Researcher: The target is the polymerase beta nucleotidyltransferase domain-containing protein from uncultured Candidatus Thioglobus sp.

Target sequence: MRISPEMRQYFKSACQNVEDKAFLFGSRANDSKRGGDIDVFILSNKHYDSDTVRTIRAKFMQKFGWQKLDLINWTFDEKNTFKDLVMDEAIEL

Starting nanobody, numbered sequentially along the chain: QVQLVESGGGLVQPGGSLRLSCVDSRSISDSLVKNWYRQAPGKERELVAALYRSTILVYADSVKGRFTISRDNAKNTVYLQMRDLKPEDTAVYYCNLSSPYNDGSGPWGQGTQVTVSS

Folding the sequences together gives this model.
Amino acid sequence: MRISPEMRQYFKSACQNVEDKAFLFGSRANDSKRGGDIDVFILSNKHYDSDTVRTIRAKFMQKFGWQKLDLINWTFDEKNTFKDLVMDEAIEL
Amino acid sequence: QVQLVESGGGLVQPGGSLRLSCVDSRSISDSLVKNWYRQAPGKERELVAALYRSTILVYADSVKGRFTISRDNAKNTVYLQMRDLKPEDTAVYYCNLSSPYNDGSGPWGQGTQVTVSS
């Protein structure tokens, strides 16, 4: 896993509820390549509204500067092919 | 209307190679999942490979080590490099772009036939 402790803590604290979980996936989760995109998803019992996700992204950029960040929110129970594919490689933050 | 165009299919002998291309006339967004599916006669369409941004999400077990998915951002093109082709790889191959939030959405191409025959 290749993100700074500060970024890891940011995503953990960005979860809106205590039961929510943040995960890293993509190149920084299971690849030793230099650089690359930051790909994070948060699991929650209900979908966040779009303003919440947008705010988490905006505050990330304010704190860490511009990064290639993709932030996705899914619910724990929702069925989604892309979610299933990334869960196999994801690392909980 | 769908504007994805697959190409590169054809007839090839077992053990041969083909490279499939999928071109979007507009642009291929990084935020979309780039998929290759195939459908053999009488069978359901199956996911062969999926790419999200720079990360390969999956290869079907039957093609691991033989097929490689990639993209060229400058050409708005997604590729499927197929090596060591086998008769069971015979199918129509489809390119698909889908949203992380909406399964099965996004445009599909018309498909390109791959036939592996001795």
């Amino acid at each position: 896993m290749r993100i700074s402790p500060e970024m890891r803590q940011y995503f953990k604290s960005a979860c809106q509820n205590v039961e929510d979980k943040a995960f890293l996936f993509g190149s920084r989760a299971n690849d030793s390549k230099r650089g690359g995109d930051i790909d994070v998803f948060i699991l929650s019992n209900k979908h966040y509204d779009s303003d919440t996700v947008r705010t988490i992204r905006a505050k990330f950029m304010q704190k860490f500067g511009w990064q290639k960040l993709d932030l996705i929110n899914w619910t724990f129970d929702e069925k989604n092919t892309f979610k299933d594919l990334v869960m196999d490689e994801a690392i909980e933050l | 209307q769908v504007q994805l165009v697959e190409s590169g299919g054809g007839l090839v002998q077992p053990g041969g190679s083909l490279r499939l291309s999928c071109v979007d006339s507009r642009s291929i967004s990084d935020s979309l999942v780039k998929n290759w599916y195939r459908q053999a006669p009488g069978k359901e369409r199956e996911l062969v490979a999926a790419l999200y941004r720079s990360t390969i999400l999956v290869y079907a077990d039957s093609v691991k080590g033989r097929f490689t998915i990639s993209r060229d951002n400058a050409k708005n093109t997604v590729y499927l490099q197929m090596r060591d082709l086998k008769p069971e790889d015979t199918a129509v191959y489809y390119c698909n772009l889908s949203s992380p939030y909406n399964d099965g959405s996004g445009p599909w191409g018309q498909g390109t036939q791959v036939t592996v025959s001795s």

Modeller: All structures and binding outcomes here are computed predictions, not measurements.

Researcher: What is the predicted binding consequence of alanine in place of Leu57, in the binder's CDR2?

Modeller: Leu57 has no assignable contacts, because the starting design cannot be placed reliably on the target. Predicted binding is enhanced, and this variant becomes the parent sequence. Ala57 only grazes target Glu89, so the gain may come from removing an obstructive side chain.

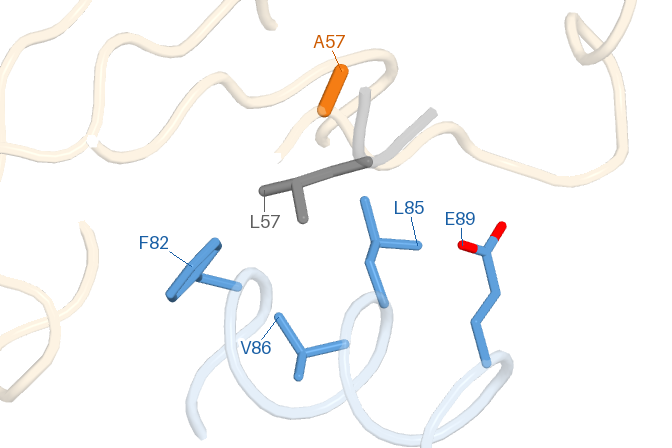
Alanine in place of Leu57, with the old side chain gray, the new one orange, and target Phe82, Leu85, Val86 and Glu89 blue. Each close-up shows one of several predicted models, with close polar atoms joined by dashes; the description keeps to bonds found in a majority of the models.

Researcher: Is predicted binding preserved with serine in place of Tyr52, also in CDR2?

Modeller: Tyr52 hydrogen-bonds to target Asp70 and rests against Asp70, Ile72 and Phe82. Predicted binding is greatly reduced, with no dependable pose. In this sequence, a small serine apparently cannot make up for the ring's packing.

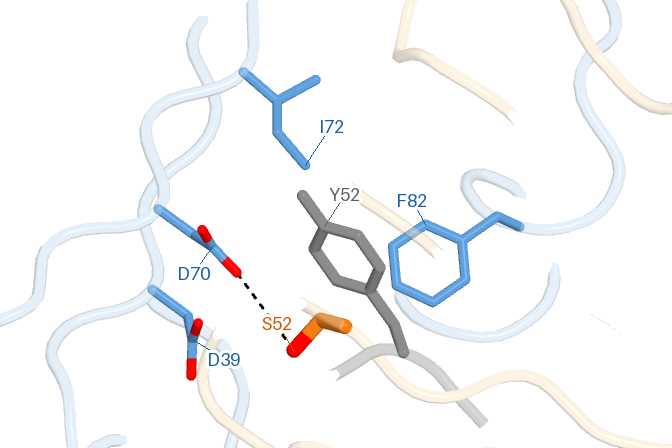
Serine in place of Tyr52, with target Asp39, Asp70, Ile72 and Phe82.

Researcher: Would a variant with valine in place of Ile56, tryptophan in place of Tyr59 and isoleucine in place of Tyr101 be expected to outcompete the parent sequence?

Modeller: In CDR2, Ile56 contacts target Phe25, Gly26 and Asp39, and Tyr59 brushes target Leu85. In CDR3, Tyr101 lies against target Ile72 and Asn73, hydrogen-bonding to the latter's backbone. The variant is predicted to lose. Its placement is uncertain, and no single swap can be blamed.

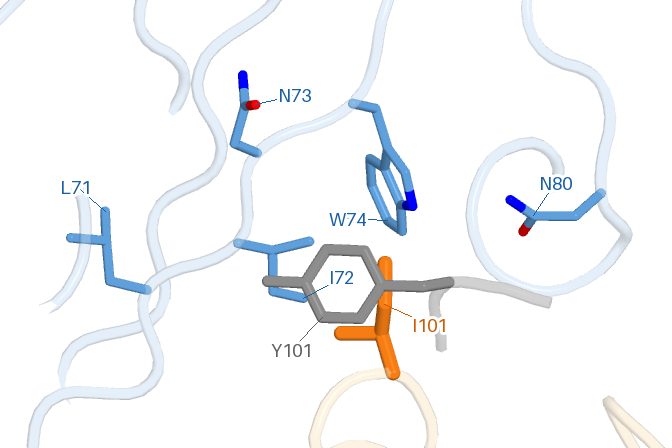
Isoleucine in place of Tyr101, with target Ile72, Asn73 and Trp74.

Researcher: Do glutamate in place of Tyr52, phenylalanine in place of Tyr59 and threonine in place of Tyr101 sacrifice predicted binding strength?

Modeller: Tyr52 meets target Asp70, Ile72 and Phe82, Tyr59 skims target Leu85, and Tyr101 engages target Ile72 and Asn73. Yes, much predicted strength is sacrificed, and no clear pose emerges. Losing the packed rings could contribute, as could placing a negative charge near target Asp70.

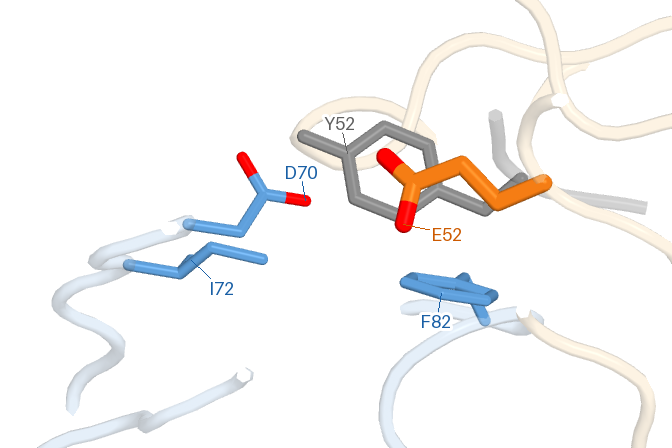
Glutamate in place of Tyr52, with target Asp70, Ile72 and Phe82.

Researcher: Explain what tryptophan in place of Val33, tyrosine in place of Pro100 and lysine in place of Tyr101 do to modelled binding.

Modeller: Val33, in CDR1, touches target Phe82. Pro100, in CDR3, sits against target Ile72 and Phe82, with backbone hydrogen bonds to target Trp74 and Asn80, while Tyr101 covers target Ile72 and Asn73. The swaps severely impair modelled binding and leave the pose unresolved. The larger rings might crowd target Phe82.

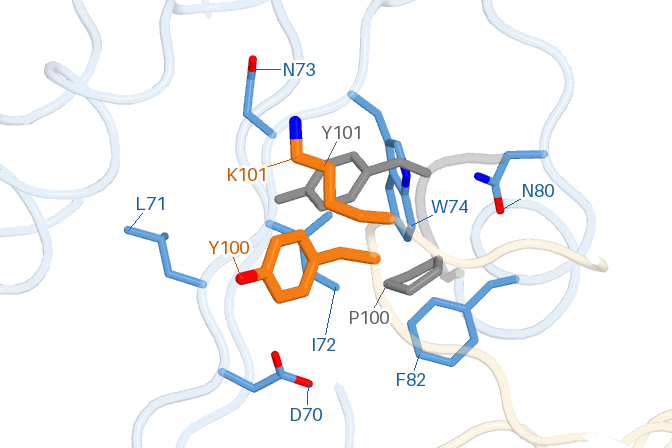
Tyrosine in place of Pro100 and lysine in place of Tyr101, with target Ile72, Asn73, Trp74 and Phe82.

Researcher: Would threonine in place of Val33 and methionine in place of Asp103 be expected to raise or lower binding?

Modeller: Val33 leans on target Phe82. Asp103, in CDR3, contacts target Asn80 and Thr81, hydrogen-bonding to the threonine's side chain and backbone. Binding is expected to rise, and both swaps join the parent sequence. Thr33 and Met103 both meet target Phe82, and binder Lys64 gains a salt bridge to target Asp88. Flexible, nonpolar methionine plausibly suits the aromatic ring, but neither swap is isolated.

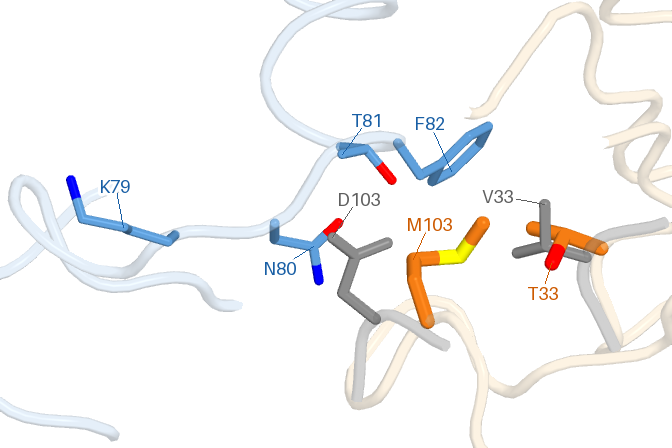
Methionine in place of Asp103 and threonine in place of Val33, with target Asn80, Thr81 and Phe82.

Researcher: Summarise the predicted consequence of serine in place of Tyr52, serine in place of Ile56 and leucine in place of Tyr59.

Modeller: Tyr52 now contacts target Phe25, Asp70, Ile72 and Phe82, still hydrogen-bonding to Asp70. Ile56 covers target Phe25, Gly26 and Asp39, and Tyr59 just reaches target Leu85. Predicted binding is enhanced, and all three swaps are kept.

Both serines hydrogen-bond to target Asp39. Ser52 also touches target Phe25, Ser56 touches target Gly26 and bonds to target Ser27, and Leu59 stays marginal. Elsewhere, binder Tyr37 gains a hydrogen bond to target Thr81, and binder Leu47 meets target Phe82 as binder Val58 leaves it. Binder Arg53 trades a salt bridge with target Asp37 for a backbone hydrogen bond to target Asp70, and binder Lys64 loses its bridge.

Ser52 alone is damaging in the earlier parent sequence, so context matters. Small hydroxyl side chains may work together around the target's Asp39 carboxylate.

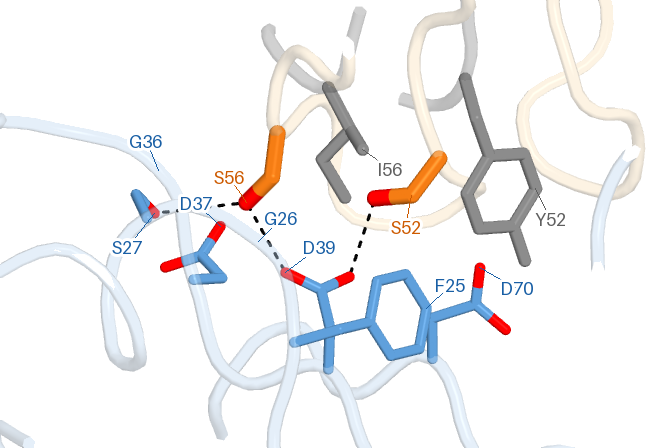
Serines in place of Tyr52 and Ile56, with target Phe25, Gly26, Ser27, Asp39 and Asp70.

Researcher: Is modelled binding preserved with proline in place of Ser56, isoleucine in place of Ala57 and lysine in place of Leu59?

Modeller: Ser56 hydrogen-bonds to target Ser27 and Asp39, Ala57's backbone bonds to target Lys33, and Leu59 grazes target Leu85. No, modelled binding drops sharply, without a credible pose. Proline removes the hydroxyl and restricts the backbone, while isoleucine restores bulk at position 57, and either could hurt.

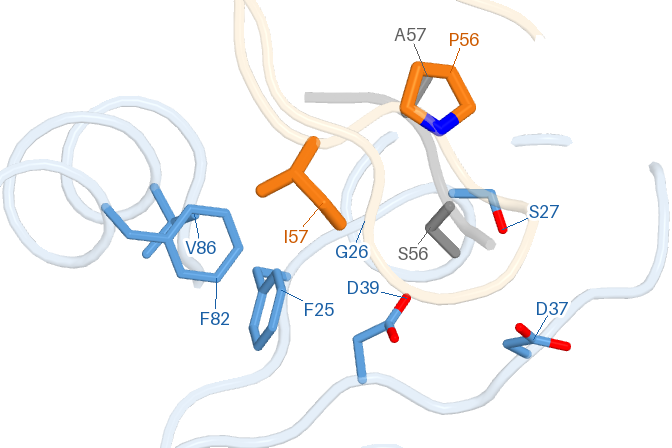
Isoleucine in place of Ala57 and proline in place of Ser56, with target Phe25, Ser27, Asp39 and Val86.

Researcher: Would the variant with methionine in place of Tyr101 be expected to outcompete the parent sequence?

Modeller: Tyr101 still rests on target Ile72 and Asn73 and bonds to the Asn73 backbone. No, the variant is predicted to lose. Met101 keeps only the contact with target Ile72, and binder Ser52 loses target Phe25. Nonpolar packing alone seems insufficient here.

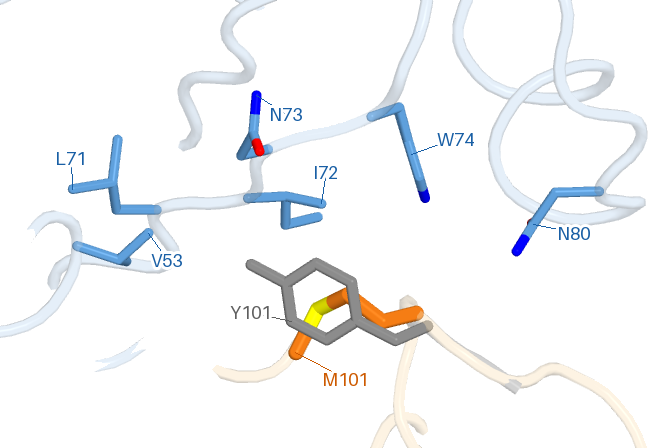
Methionine in place of Tyr101, with target Ile72, Asn73 and Trp74.

Researcher: Do glutamine in place of Thr55 and phenylalanine in place of Pro100 sacrifice computed binding strength?

Modeller: Thr55, in CDR2, scarcely reaches target Lys68, whereas Pro100 fits against target Ile72 and Phe82. Yes, computed strength falls steeply, and the pose is undetermined. Proline may shape CDR3 for its backbone hydrogen bonds, though the glutamine could also contribute to the loss.

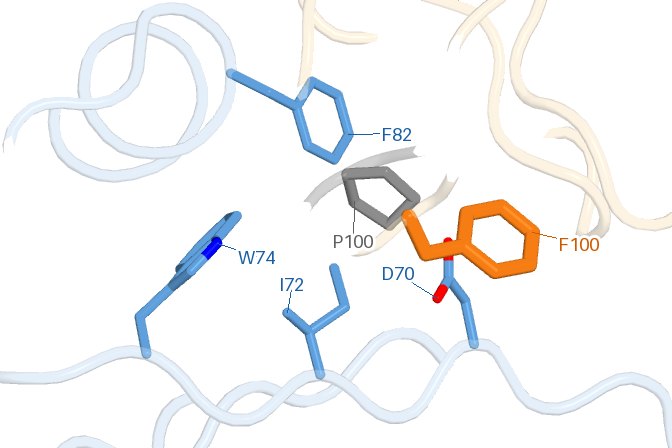
Phenylalanine in place of Pro100, overlaid on the parent sequence's pose, with target Ile72, Trp74 and Phe82.

Researcher: What do aspartate in place of Ser52 and alanine in place of Pro100 do to predicted binding?

Modeller: Ser52 touches target Phe25 and bonds to target Asp39, and Pro100 spans target Ile72 and Phe82. Predicted binding is badly impaired, with no trustworthy placement. Repulsion from target Asp39 and a looser CDR3 are both plausible causes.

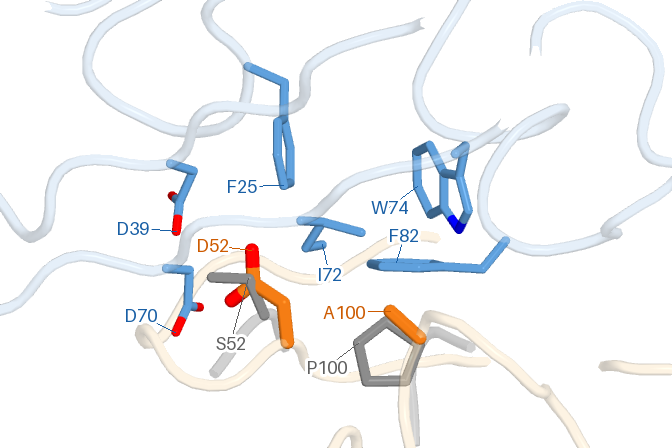
Alanine in place of Pro100 and aspartate in place of Ser52, with target Phe25, Asp39, Ile72 and Phe82.

Researcher: Would isoleucine in place of Val58 and histidine in place of Tyr101 be expected to raise or lower binding?

Modeller: Val58, in CDR2, nestles among target Phe25, Leu85 and Val86, and Tyr101 contacts target Ile72 and Asn73. Binding is expected to fall. Ile58 keeps the valine's partners and adds target Phe82. His101 keeps target Ile72 and the hydrogen bond but no longer packs against target Asn73, and binder Ser52 loses target Phe25. The smaller ring may cover the strand less well, or isoleucine may shift CDR2.

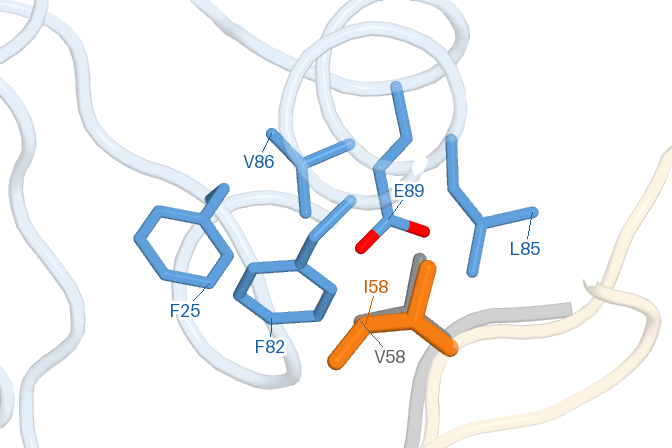
Isoleucine in place of Val58, with target Phe25, Phe82, Leu85 and Val86.

Researcher: Summarise the predicted consequence of aspartate in place of Ser52, alanine in place of Ser54 and serine in place of Met103.

Modeller: Both CDR2 serines hydrogen-bond to target Asp39, Ser54 also touches target Asp37 and Lys68, and Met103 lies on target Phe82. Predicted binding is greatly reduced, and no firm pose remains. Replacing hydrogen-bond donors beside an acid, adding like charge and uncovering the ring could each be costly.

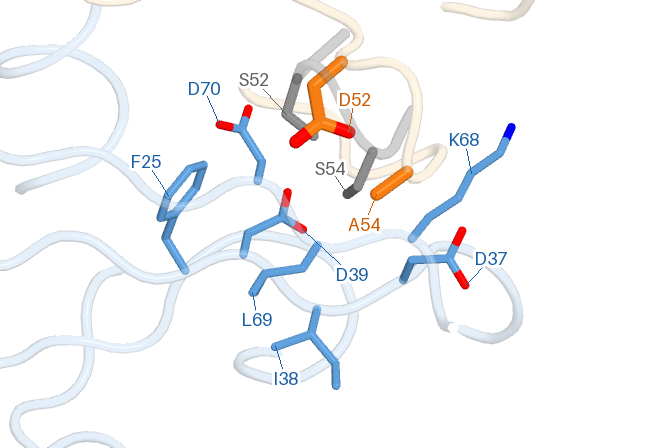
Alanine in place of Ser54 and aspartate in place of Ser52, overlaid on the parent sequence's pose, with target Asp37, Asp39 and Lys68.

Researcher: Is predicted binding preserved with glycine in place of Ser56?

Modeller: Ser56 touches target Gly26 and hydrogen-bonds to target Ser27 and Asp39. No, predicted binding is far weaker, with no reliable pose. This lone swap suggests that the hydroxyl matters, although glycine's flexibility may also unsettle the loop.

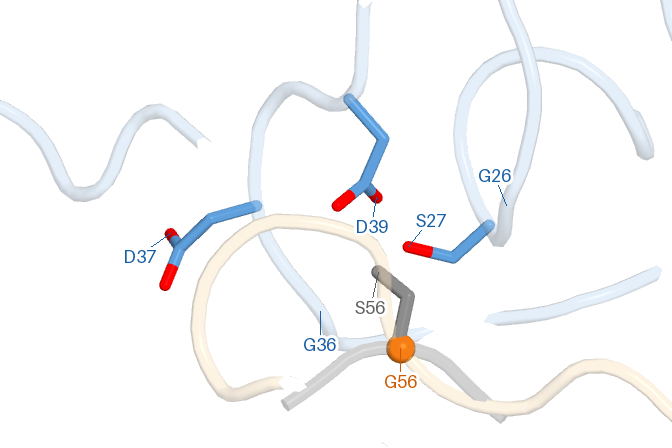
Glycine in place of Ser56, overlaid on the parent sequence's pose, with target Gly26, Ser27 and Asp39.

Researcher: Would the variant with phenylalanine in place of Tyr101 be expected to outcompete the parent sequence?

Modeller: Tyr101 lies along target Ile72 and Asn73, bonding to the latter's backbone. The variant is predicted to lose heavily, and its placement is unclear. Only the hydroxyl is removed, which points to a polar role. Yet methionine also lacks it and suffers less, a difference the contacts do not explain.

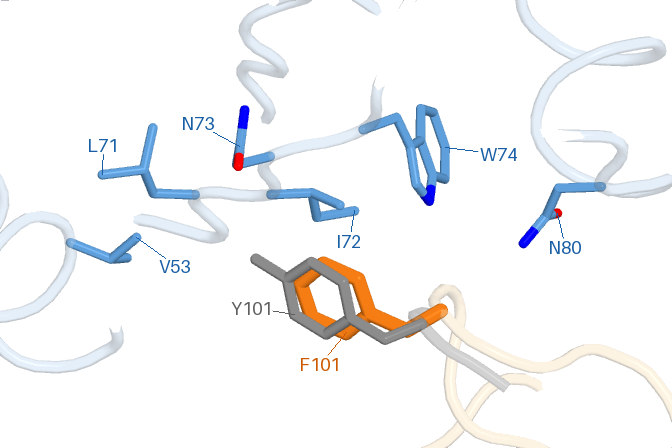
Phenylalanine in place of Tyr101, with target Ile72, Asn73 and Trp74.

Researcher: Do phenylalanine in place of Val58 and valine in place of Pro100 sacrifice modelled binding strength?

Modeller: Val58 contacts target Phe25, Leu85 and Val86, and Pro100 contacts target Ile72 and Phe82. Yes, a great deal of modelled strength is lost, along with a definite pose. The ring may be too large for position 58, or CDR3 may need proline's rigidity.

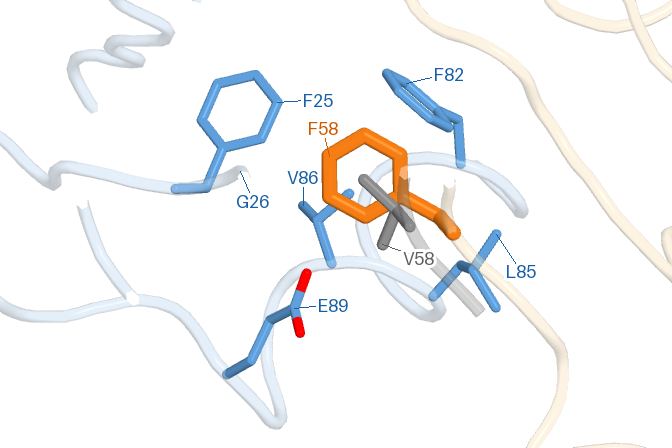
Phenylalanine in place of Val58, with target Phe25, Phe82, Leu85 and Val86.

Researcher: Explain what valine in place of Ala50 does to predicted binding.

Modeller: Ala50, in CDR2, touches target Phe82. The swap enhances predicted binding and enters the parent sequence. Val50 reaches target Leu85 as well as Phe82, probably filling space against this hydrophobic helical surface. That apparently outweighs losing binder Tyr37's hydrogen bond to target Thr81 and the contacts of binder Leu47 and Ser52 with target Phe82 and Phe25, respectively.

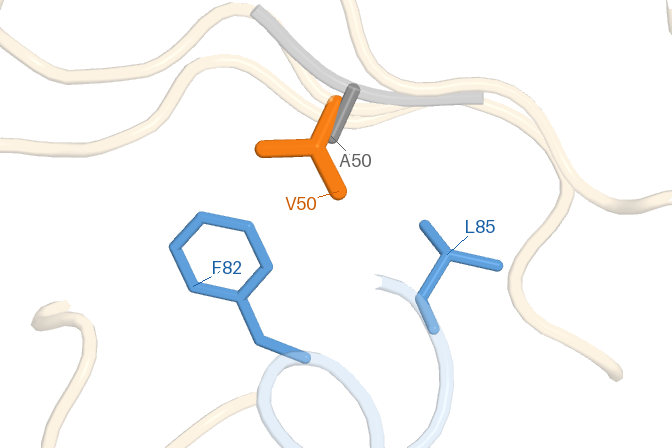
Valine in place of Ala50, with target Phe82 and Leu85.

Researcher: Would arginine in place of Ser54 and leucine in place of Pro100 be expected to raise or lower binding?

Modeller: Ser54 bonds to target Asp39 and now touches target Lys68 and Asp70. Pro100 retains its packing and its backbone bonds to target Trp74 and Asn80. Binding is expected to fall sharply, with no convincing pose. Arginine may be too bulky despite the nearby acids, but losing proline could equally explain it.

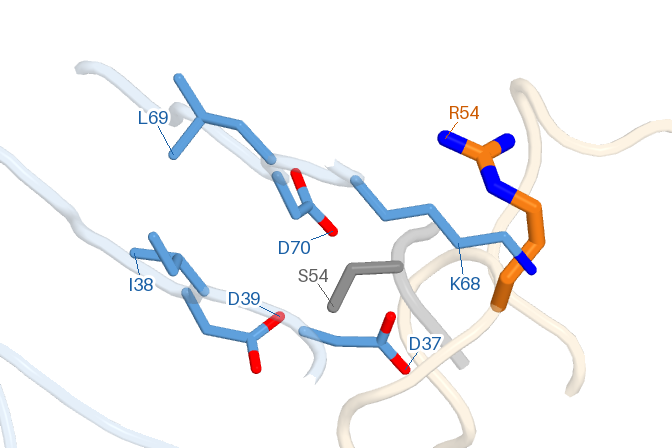
Arginine in place of Ser54, overlaid on the parent sequence's pose, with target Asp37, Asp39, Lys68 and Asp70.

Researcher: Which design is best overall?

Modeller: The one carrying Thr33, Val50, Ser52, Ser56, Ala57, Leu59 and Met103. It is predicted to bind far better than the start, with a confidently modelled interface.

Its sequence is: QVQLVESGGGLVQPGGSLRLSCVDSRSISDSLTKNWYRQAPGKERELVAVLSRSTSAVLADSVKGRFTISRDNAKNTVYLQMRDLKPEDTAVYYCNLSSPYNMGSGPWGQGTQVTVSS

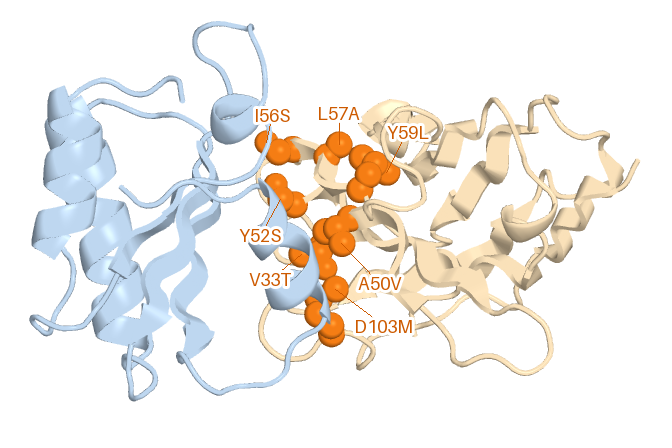
The whole final complex, with the target pale blue, the binder pale orange and side chains that differ from the start as orange spheres.

Researcher: What does this target want from a binder?

Modeller: Around target Asp39, the predictions favor small hydrogen-bond donors: binder Ser52, Ser54 and Ser56. Ser56 has the most direct support, and Ser52 is favored only in the company of other swaps. Nearby, binder Arg53 forms a salt bridge with target Asp70, and binder Thr55 hydrogen-bonds to target Asp37.

Against target Phe25, Phe82, Leu85 and Val86, they favor moderately sized, mostly nonpolar side chains: binder Thr33, Val50, Val58 and Met103, with a small alanine at position 57. Along the target strand from Ile72 to Trp74, they favor binder Pro100 and Tyr101, which combine packing with hydrogen bonding. Every variant replacing either fares worse, although proline is never changed alone.

The predictions argue against replacing binder Tyr101, even with phenylalanine, or stripping the side chain from binder Ser56. More tentatively, because those swaps come in combinations, they disfavor acids at binder position 52 and large aromatic rings at 33, 58 or 100.